Designing an antibody Fv against a SnoaL-like domain-containing protein

The target is a SnoaL-like domain-containing protein: MTAGAGDAAPATGPGGAQAVDKALRARSAREVFDDHLRLAAEHRFAEDLSRNVSPSCVVLERRGVFRGHAGVGELARLLEEELPGARYAYTNRLVEGRVAFLEWTAQVEGVRVRDGADSFLIEQGWIVAQTIHYTLERVDGGADRPAGP

The starting Fv (each chain numbered sequentially, with H: for heavy, L: for light and no prefix for the target): VH: DVQLQESGPSLVKPSQTLSLTCSVTGDSFAAYPWSWIRKFPGNRLEYMGYVKYDGSTYYNPSLKSRISITRDTSKNQYYLDLNSVTTEDTATYYCANEWGEYWGQGTLVTVSA VL: DIVLTQSPATLSVTPGNSVSLSCRASQSIRRRLHWYQQKSHESPRLLIKYAWRRMSGIPSRFRGRGRGTRFRLSINSVETEDFGMYFCQQRYSKNPTFGGGTKLEIK

The two are predicted to dock like this:
């Protein structure tokens, strides 16, 4: 249930907010990674940023370097533009020490990714660095392709 | 959890500048471009523009000569200034993130003498 | 600018029946069409992104389809809470535009 995904009724007082943050920073790399994937799959980007992504995070991918929450936000927008409304599948996930690895696929009509791969560096309850690789493939155009201008 | 709240005057005189503030709570201020949208009497919606965390902007060409959208990253606020208003600028003004996922409650601004 | 034409302007329906709302674009916008609901005295609520993807928490009775220039929003078995305005929006061009809306009202 999507309402239940943010189901931690957060502690609301000043002491409660500090306790929640302290608990988040104490999580293992596996806990951070699993929470990140869950929130990403549920399209809960704002919660993912606040819970899992360091304000100084760097993401490296084919377009260059994206920094902080602003950079991650821009990259999320770019991915949505490339794969509008795509459904993602996580096909392999590994965690060892501070490092996580994800393989994924995605498909939307006309475009797919078969080779998605991300690596993550996770420290003190934060994703602090990520790399992303994927190749966009045009799928053989079906009847649903829009007539171009 | 992201919450947005518009604030500002509900009445503005013609030829004046309409100025509104949107306050954003939550940890997402850096991540989104922040937009203004207005709804005219008769239910017509108009996208006005956005500002990004780095201060860069986009404005609807129909408003470009009159509009300014700015932000204050220390307060998690962004602002609309619309110059030289007329009665045709009477509308309910909404702040929202660029993707339309979070909206303020809206504030009615009436432009009349 | 890309013009979105919504039809009908008003759609009267008895709760329990199904309806389909139309949005037509003046040029191809591929699947970059989004649907909003706005009830009286409320802010717009994003229902569907990219023609078909329901937002988290949106009931499955809402279904979007279409690509190119023709799009539809279907509501199966309309419930009393579904009455209100429905707007389509394109985000294909740099200047997003909205359709004129369809009012869904009780018959």
């Amino acid at each position: 249930m999507t309402a239940g995904a943010g189901d931690a009724a957060p502690a609301t007082g000043p002491g409660g907010a500090q306790a929640v943050d302290k608990a988040l920073r104490a999580r293992s790399a596996r806990e951070v990674f699993d929470d990140h994937l869950r929130l990403a799959a549920e399209h809960r980007f704002a919660e993912d940023l606040s819970r899992n992504v360091s304000p100084s995070c760097v993401v490296l991918e084919r377009r260059g370097v994206f920094r902080g929450h602003a950079g991650v936000g821009e990259l999320a927008r770019l991915l949505e533009e490339e794969l509008p409304g795509a459904r993602y599948a996580y096909t392999n996930r590994l965690v060892e020490g501070r490092v996580a690895f994800l393989e994924w696929t995605a498909q939307v009509e006309g475009v797919r990714v078969r080779d998605g791969a991300d690596s993550f560096l996770i420290e003190q309850g934060w994703i602090v660095a990520q790399t992303i690789h994927y190749t966009l493939e045009r799928v053989d155009g079906g009847a649903d392709r829009p007539a171009g201008p | 959890d992201v919450q947005l709240q518009e604030s500002g005057p509900s009445l503005v005189k013609p030829s004046q500048t309409l100025s509104l503030t949107c306050s954003v709570t939550g940890d997402s201020f850096a991540a989104y471009p922040w937009s203004w949208i207005r709804k005219f009497p008769g239910n017509r919606l108009e996208y006005m523009g956005y500002v990004k965390y780095d201060g860069s902007t986009y404005y609807n060409p129909s408003l470009k000569s009159r509009i300014s959208i700015t932000r204050d990253t220390s307060k998690n606020q962004y602002y609309l200034d619309l110059n030289s208003v007329t009665t045709e600028d009477t509308a309910t003004y909404y702040c929202a993130n660029e993707w339309g996922e979070y909206w303020g409650q809206g504030t009615l601004v009436t432009v009349s003498a | 600018d890309i013009v979105l034409t919504q039809s009908p302007a008003t759609l009267s329906v008895t709760p329990g029946n199904s309806v389909s709302l139309s949005c037509r674009a003046s040029q191809s916008i591929r699947r970059r069409l989004h649907w909003y609901q706005q009830k009286s005295h409320e802010s717009p609520r994003l229902l569907i992104k990219y023609a078909w993807r329901r937002m988290s928490g949106i009931p499955s009775r809402f279904r979007g389809r279409g690509r190119g220039t023709r799009f539809r929003l279907s509501i199966n078995s309309v419930e009393t809470e579904d009455f209100g305005m429905y707007f389509c929006q394109q985000r294909y061009s740099k200047n997003p535009t909205f359709g004129g809306g369809t009012k869904l009202e009780i018959k």

Nothing here was measured in a lab: all structures and binding effects are computational predictions.

Design 1. The mutations H:p.Ser28Thr and L:p.Ser28Trp replace two serines: H:Ser28 grazes Ala46, and L:Ser28 has no lasting contact. Following these changes, the binder is predicted to bind more tightly than the starting Fv. H:Thr28 rests on Ala46, while L:Trp28 lies against Asp144, Arg145 and Pro146 and hydrogen-bonds to the Asp144 backbone. The H:Asp27 backbone also gains a hydrogen bond to His69. Either larger side chain may help by covering more surface, and this design becomes the baseline.

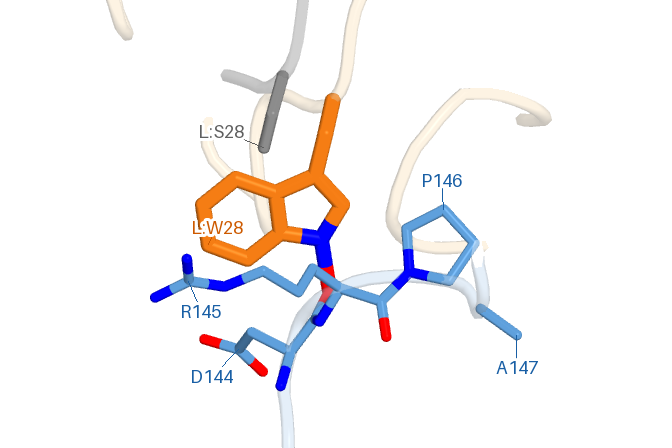
L:p.Ser28Trp, with the old side chain in gray, the new one in orange and target residues Asp144, Arg145, Pro146 and Ala147 in blue. Here and below, any dashes link polar atoms that lie close in one sampled model; only those that persist from model to model count as bonds in the text.

Design 2. L:p.Arg31Glu reverses a charge that pairs with Glu109, and L:p.Tyr50Ile replaces a ring that hydrogen-bonds to Glu80 and covers Pro84 and Gly85. The binder bearing both is predicted to stick far worse than the baseline. No reliable bound structure emerges, but repulsion from Glu109 and loss of the tyrosine's contacts are both plausible causes.

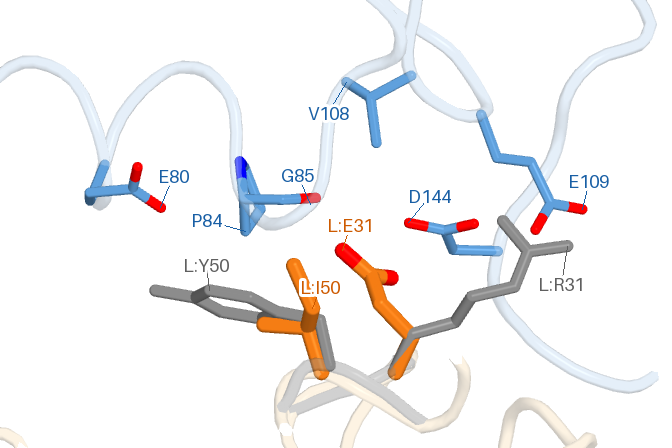
L:p.Tyr50Ile and L:p.Arg31Glu laid onto the earlier design's pose, near Glu80, Pro84, Gly85 and Glu109.

Design 3. H:p.Pro33His changes a residue that leans on Arg77, and L:p.Pro96Leu changes one with no stable target contact. Predicted affinity is improved. H:His33 keeps the packing and adds a hydrogen bond to Arg77, which H:Glu98 now touches too, although H:Lys52 loses its salt bridge to Glu74 and L:Arg67 its packing against Glu109. A closer hold on Arg77 is a likely explanation, but L:Leu96, still off the target, could act indirectly. Both mutations join the baseline.

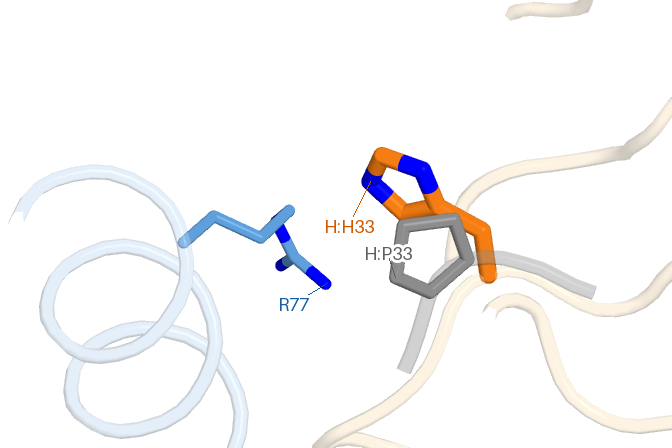
H:p.Pro33His beside the target's Arg77.

Design 4. H:p.Tyr32Arg and L:p.Tyr50Lys trade rings for positive charges. H:Tyr32 sits against Phe45 and Ala46 and hydrogen-bonds to the Ala46 backbone, while L:Tyr50 meets Glu80, Pro84 and Gly85. The pair renders the binder far less potent in the prediction, and it cannot be placed with confidence. Flexible, charged side chains probably substitute poorly for flat rings here, even with the acidic Glu80 nearby.

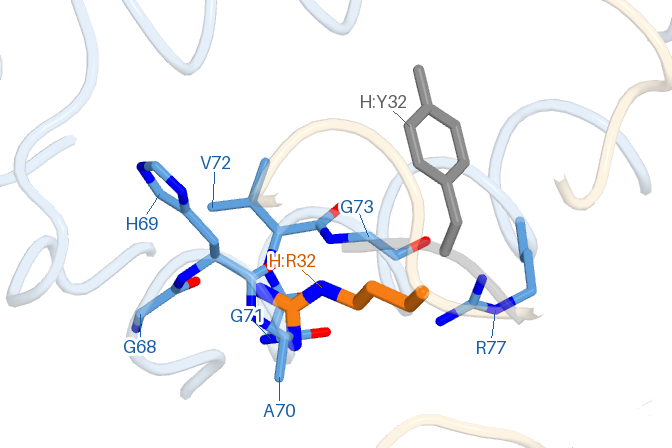
H:p.Tyr32Arg laid onto the earlier design's pose, near His69, Ala70, Gly73 and Arg77.

Design 5. The binder is altered by H:p.Ala31Val and H:p.Tyr102Glu. H:Ala31 touches His69 and hydrogen-bonds through its backbone to Arg77, and H:Tyr102 rests on Ala46. The modelled grip is greatly loosened, leaving no dependable picture of the complex. Branched valine may crowd the alanine's site, or glutamate may be a poor partner for the nonpolar Ala46.

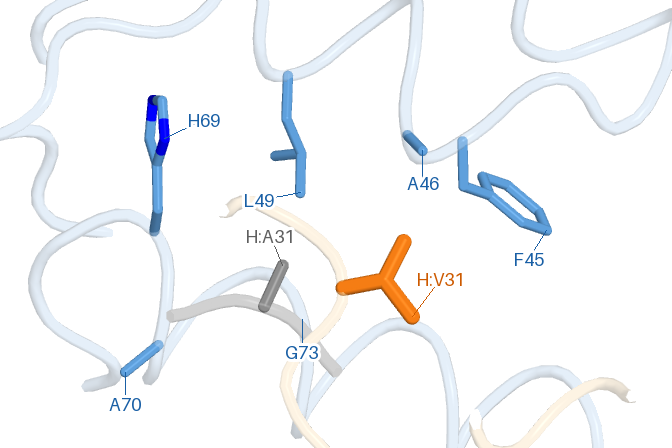
H:p.Ala31Val among Phe45, Ala46, Leu49, His69, Ala70 and Gly73.

Design 6. L:p.Arg53Lys swaps a residue that touches and hydrogen-bonds to His43, and L:p.Ser56Val swaps one that brushes Glu42. Following these mutations, the binder is expected to bind about as tightly as the baseline. L:Lys53 keeps the His43 contacts and reaches Gly85 and the Ala86 backbone, while L:Val56 settles against Glu42. The bond from H:Asp27 to His69 is lost. Lysine seems an adequate stand-in, but neither mutation is kept.

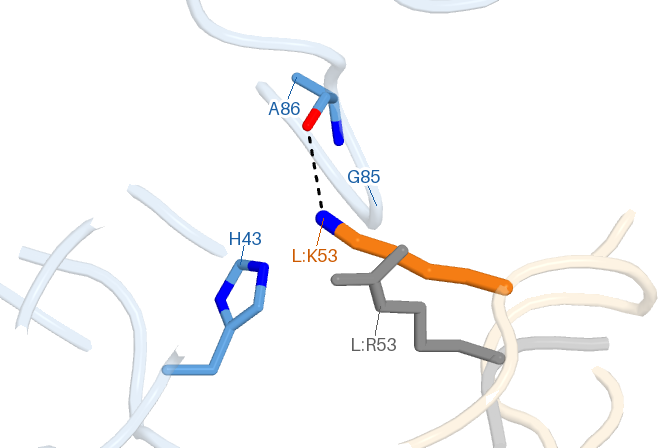
L:p.Arg53Lys with His43, Gly85 and Ala86.

Design 7. H:p.Ala31Leu and H:p.His33Arg enlarge two residues that hydrogen-bond to Arg77, the alanine through its backbone. The binder bearing them is predicted to stick far worse than the baseline. H:Leu31 now contacts Phe45, Ala46 and Leu49, and H:Arg33 forms a salt bridge with Glu74 but sits close to the positive Arg77. H:Thr28 loses its packing on Ala46, and H:Asp27 its bonds to Ser50 and His69. Leucine may be displacing its loop neighbors, with charge repulsion adding to the cost.

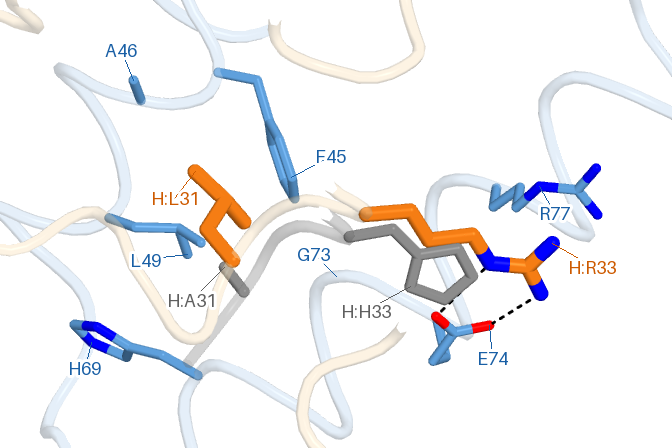
H:p.Ala31Leu and H:p.His33Arg with Phe45, Ala46, Leu49, Glu74 and Arg77.

Design 8. H:p.His33Tyr replaces the histidine bonded to Arg77, and H:p.Trp99Asp replaces a ring lying against Arg77 and Glu80. Predicted affinity is severely compromised, and no trustworthy binding arrangement appears. Aspartate might attract Arg77, but it gives up tryptophan's broad face and could repel Glu80. Tyrosine may also be too long to reproduce the histidine's hydrogen bond.

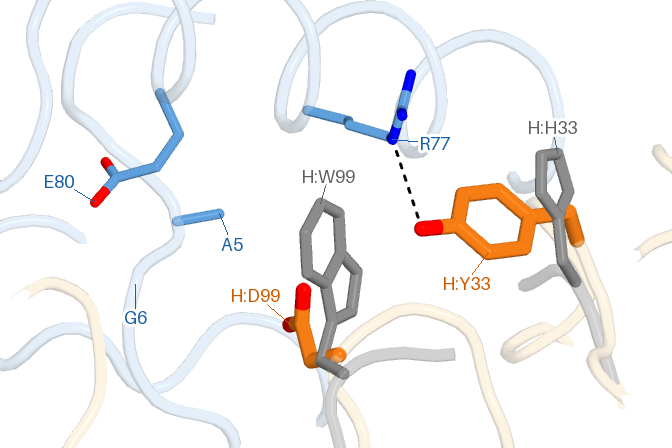
H:p.Trp99Asp and H:p.His33Tyr with Arg77 and Glu80.

Design 9. L:p.Tyr50Trp enlarges the ring on Glu80, Pro84 and Gly85, and L:p.Ser56Asp puts an acid where serine skims Glu42. Together they render the binder far less potent in the prediction. L:Trp50 preserves the tyrosine's contacts, including a hydrogen bond to Glu80, whereas L:Asp56 faces the like charge of Glu42. H:Asp27 also loses its bonds to Ser50 and His69. Repulsion is a reasonable suspect, though the bulkier ring may share the blame.

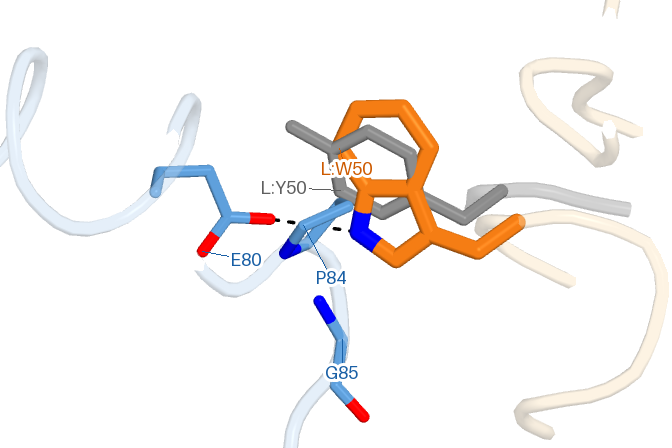
L:p.Tyr50Trp with Glu80, Pro84 and Gly85.

Design 10. The binder is altered by H:p.Thr28Ser, at a residue resting on Ala46 and Leu49, and H:p.Ala31Leu, at the alanine beside His69 and Arg77. Its computed grip is much loosened, with no convincing placement on the target. The reversion removes a potentially useful methyl group. Every design so far that enlarges H:Ala31 also fares badly, which suggests limited room, although each carries another mutation.

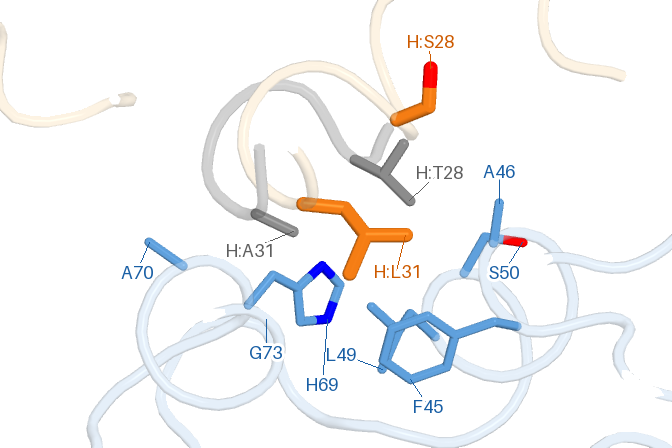
H:p.Ala31Leu and H:p.Thr28Ser with Phe45, Ala46, Leu49, Ser50 and His69.

Design 11. L:p.Arg31Thr replaces a salt-bridge partner of Glu109, and L:p.Ser56Thr modifies the serine at the edge of Glu42. Following both, the binder is predicted to bind about as tightly as the baseline, which stays in place. L:Thr31 hardly reaches Glu109, L:Thr56 hydrogen-bonds to the Glu42 backbone, and H:Asp27 loses its bond to His69. The salt bridge thus looks dispensable or easily offset, so its loss alone probably does not explain design 2.

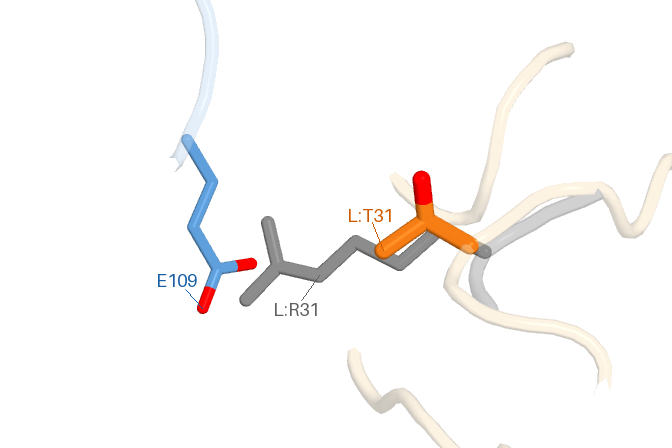
L:p.Arg31Thr next to Glu109.

Design 12. L:p.Arg32Lys changes an arginine that holds Glu81 by a salt bridge and a hydrogen bond to its backbone, and L:p.Arg53His changes the one on His43. The binder bearing them is expected to stick far worse than the baseline, and its position on the target is unresolved. Lysine keeps the charge but may be unable to engage both parts of Glu81. Histidine may lack the reach or charge that arginine and lysine offer at L:53.

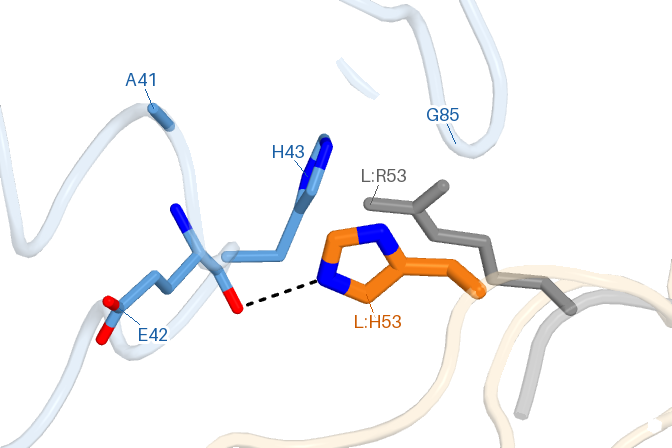
L:p.Arg53His with Ala41, Glu42, His43 and Gly85.

Design 13. H:p.Tyr32Ser removes the ring against Phe45 and Ala46, and L:p.Trp52Ile removes one in faint contact with Gly85. Predicted affinity is heavily compromised, with no reliable complex to inspect. The tyrosine is more closely engaged in the baseline, so its loss is the likelier cause, in line with design 4.

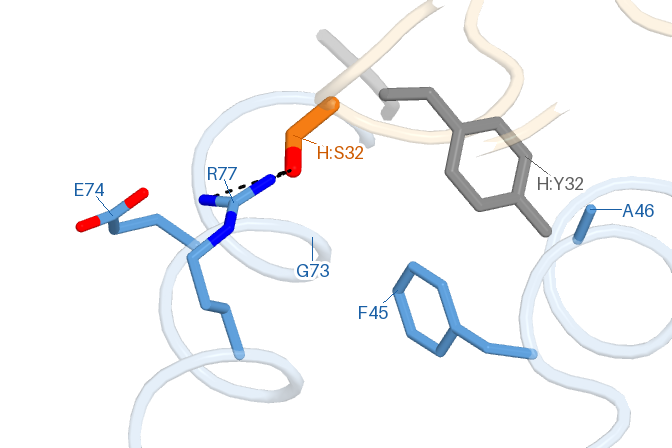
H:p.Tyr32Ser with Phe45, Ala46, Gly73, Glu74 and Arg77.

Design 14. H:p.His33Arg and H:p.Trp99Phe change two partners of Arg77, of which the tryptophan also touches Glu80. They are predicted to render the binder far less potent, and no clear binding mode remains. Arginine may repel Arg77, while phenylalanine, though still aromatic, may cover too little of this helix.

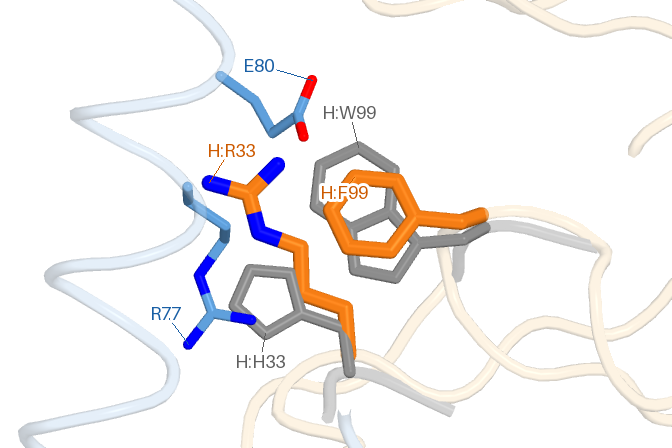
H:p.Trp99Phe and H:p.His33Arg laid onto the earlier design's pose, near Arg77 and Glu80.

Design 15. The binder is altered by L:p.Arg30Lys, at a site with no persistent contact, and L:p.Lys49Arg, at a framework residue that just reaches Glu80. Its predicted grip is tightened. L:Arg49 lies against His43, while L:Arg53 gives up its hydrogen bond to His43 and packs against Gly85. L:Lys30 stays off the target. The rearrangement around His43 is the more visible explanation, but the mutations are not tested separately, and both enter the baseline.

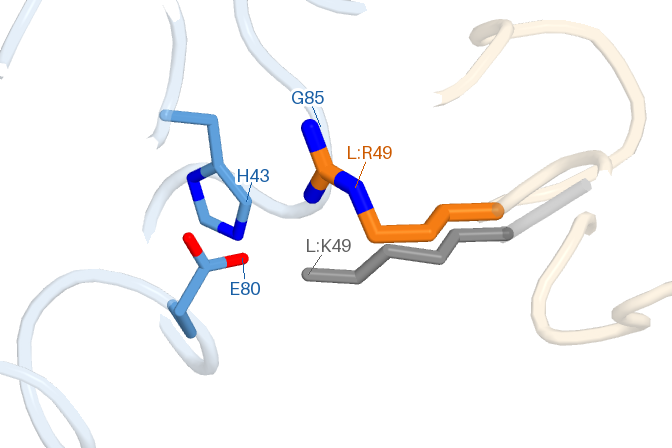
L:p.Lys49Arg with His43, Glu80 and Gly85.

Design 16. H:p.Ala30Thr enlarges a residue nestled against His69 and Ala70, and H:p.His33Arg replaces the histidine bonded to Arg77. Following these mutations, the binder is predicted to bind less tightly than the baseline. It shifts on the target, H:Thr30 keeps only Ala70, and H:Trp99 loses Glu80. H:Arg33 again pairs with Glu74 while pressing on Arg77, suggesting that the salt bridge does not repay the repulsion and the lost hydrogen bond. Threonine's bulk may contribute too.

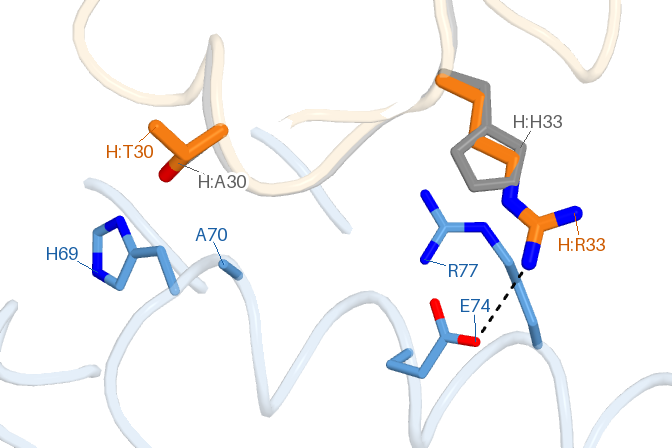
H:p.His33Arg and H:p.Ala30Thr with His69, Ala70, Glu74 and Arg77.

The best overall is design 15, predicted to bind far better than the starting Fv, with a confidently modelled interface. It carries H:p.Ser28Thr, H:p.Pro33His, L:p.Ser28Trp, L:p.Arg30Lys, L:p.Lys49Arg and L:p.Pro96Leu.

Its sequence is: VH: DVQLQESGPSLVKPSQTLSLTCSVTGDTFAAYHWSWIRKFPGNRLEYMGYVKYDGSTYYNPSLKSRISITRDTSKNQYYLDLNSVTTEDTATYYCANEWGEYWGQGTLVTVSA VL: DIVLTQSPATLSVTPGNSVSLSCRASQWIKRRLHWYQQKSHESPRLLIRYAWRRMSGIPSRFRGRGRGTRFRLSINSVETEDFGMYFCQQRYSKNLTFGGGTKLEIK

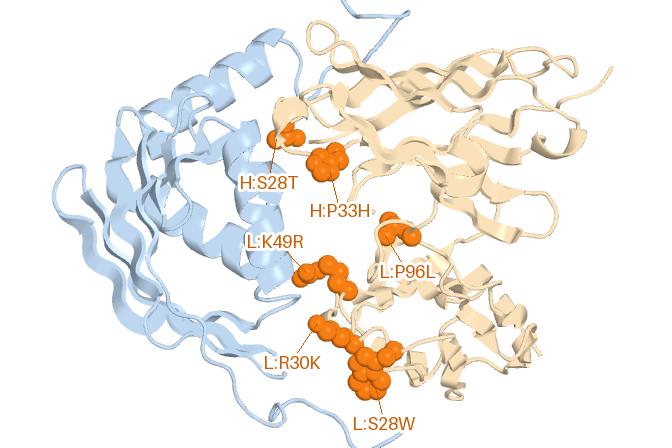
The whole final complex, with the target in pale blue, the binder in pale orange and side chains that differ from the start as orange spheres.

So what does this target want? Every mutation comes paired with another, so preferences at single positions are inferences. On the heavy chain, the predictions favor surrounding Arg77 with a hydrogen-bonding histidine at H:33, a broad tryptophan at H:99 and a salt-bridging glutamate at H:98. They favor covering the nonpolar patch of Phe45, Ala46 and Leu49 with threonine at H:28 and tyrosines at H:32 and H:102, while keeping H:30 and H:31 small beside His69.

On the light chain, the predictions favor tyrosine at L:50 for Glu80, Pro84 and Gly85, arginine at L:32 for Glu81, arginine at L:49 for His43, and a long, positive side chain at L:53. L:31 and L:56 appear to tolerate small neutral residues. The role of L:Trp28 is less certain, since its early contacts are absent from the final interface. The changes to avoid, according to the predictions, are adding bulk at H:31, stripping away the central aromatic rings, and putting like charges together, whether arginine beside Arg77 or an acid beside Glu42, Glu80 or Glu109.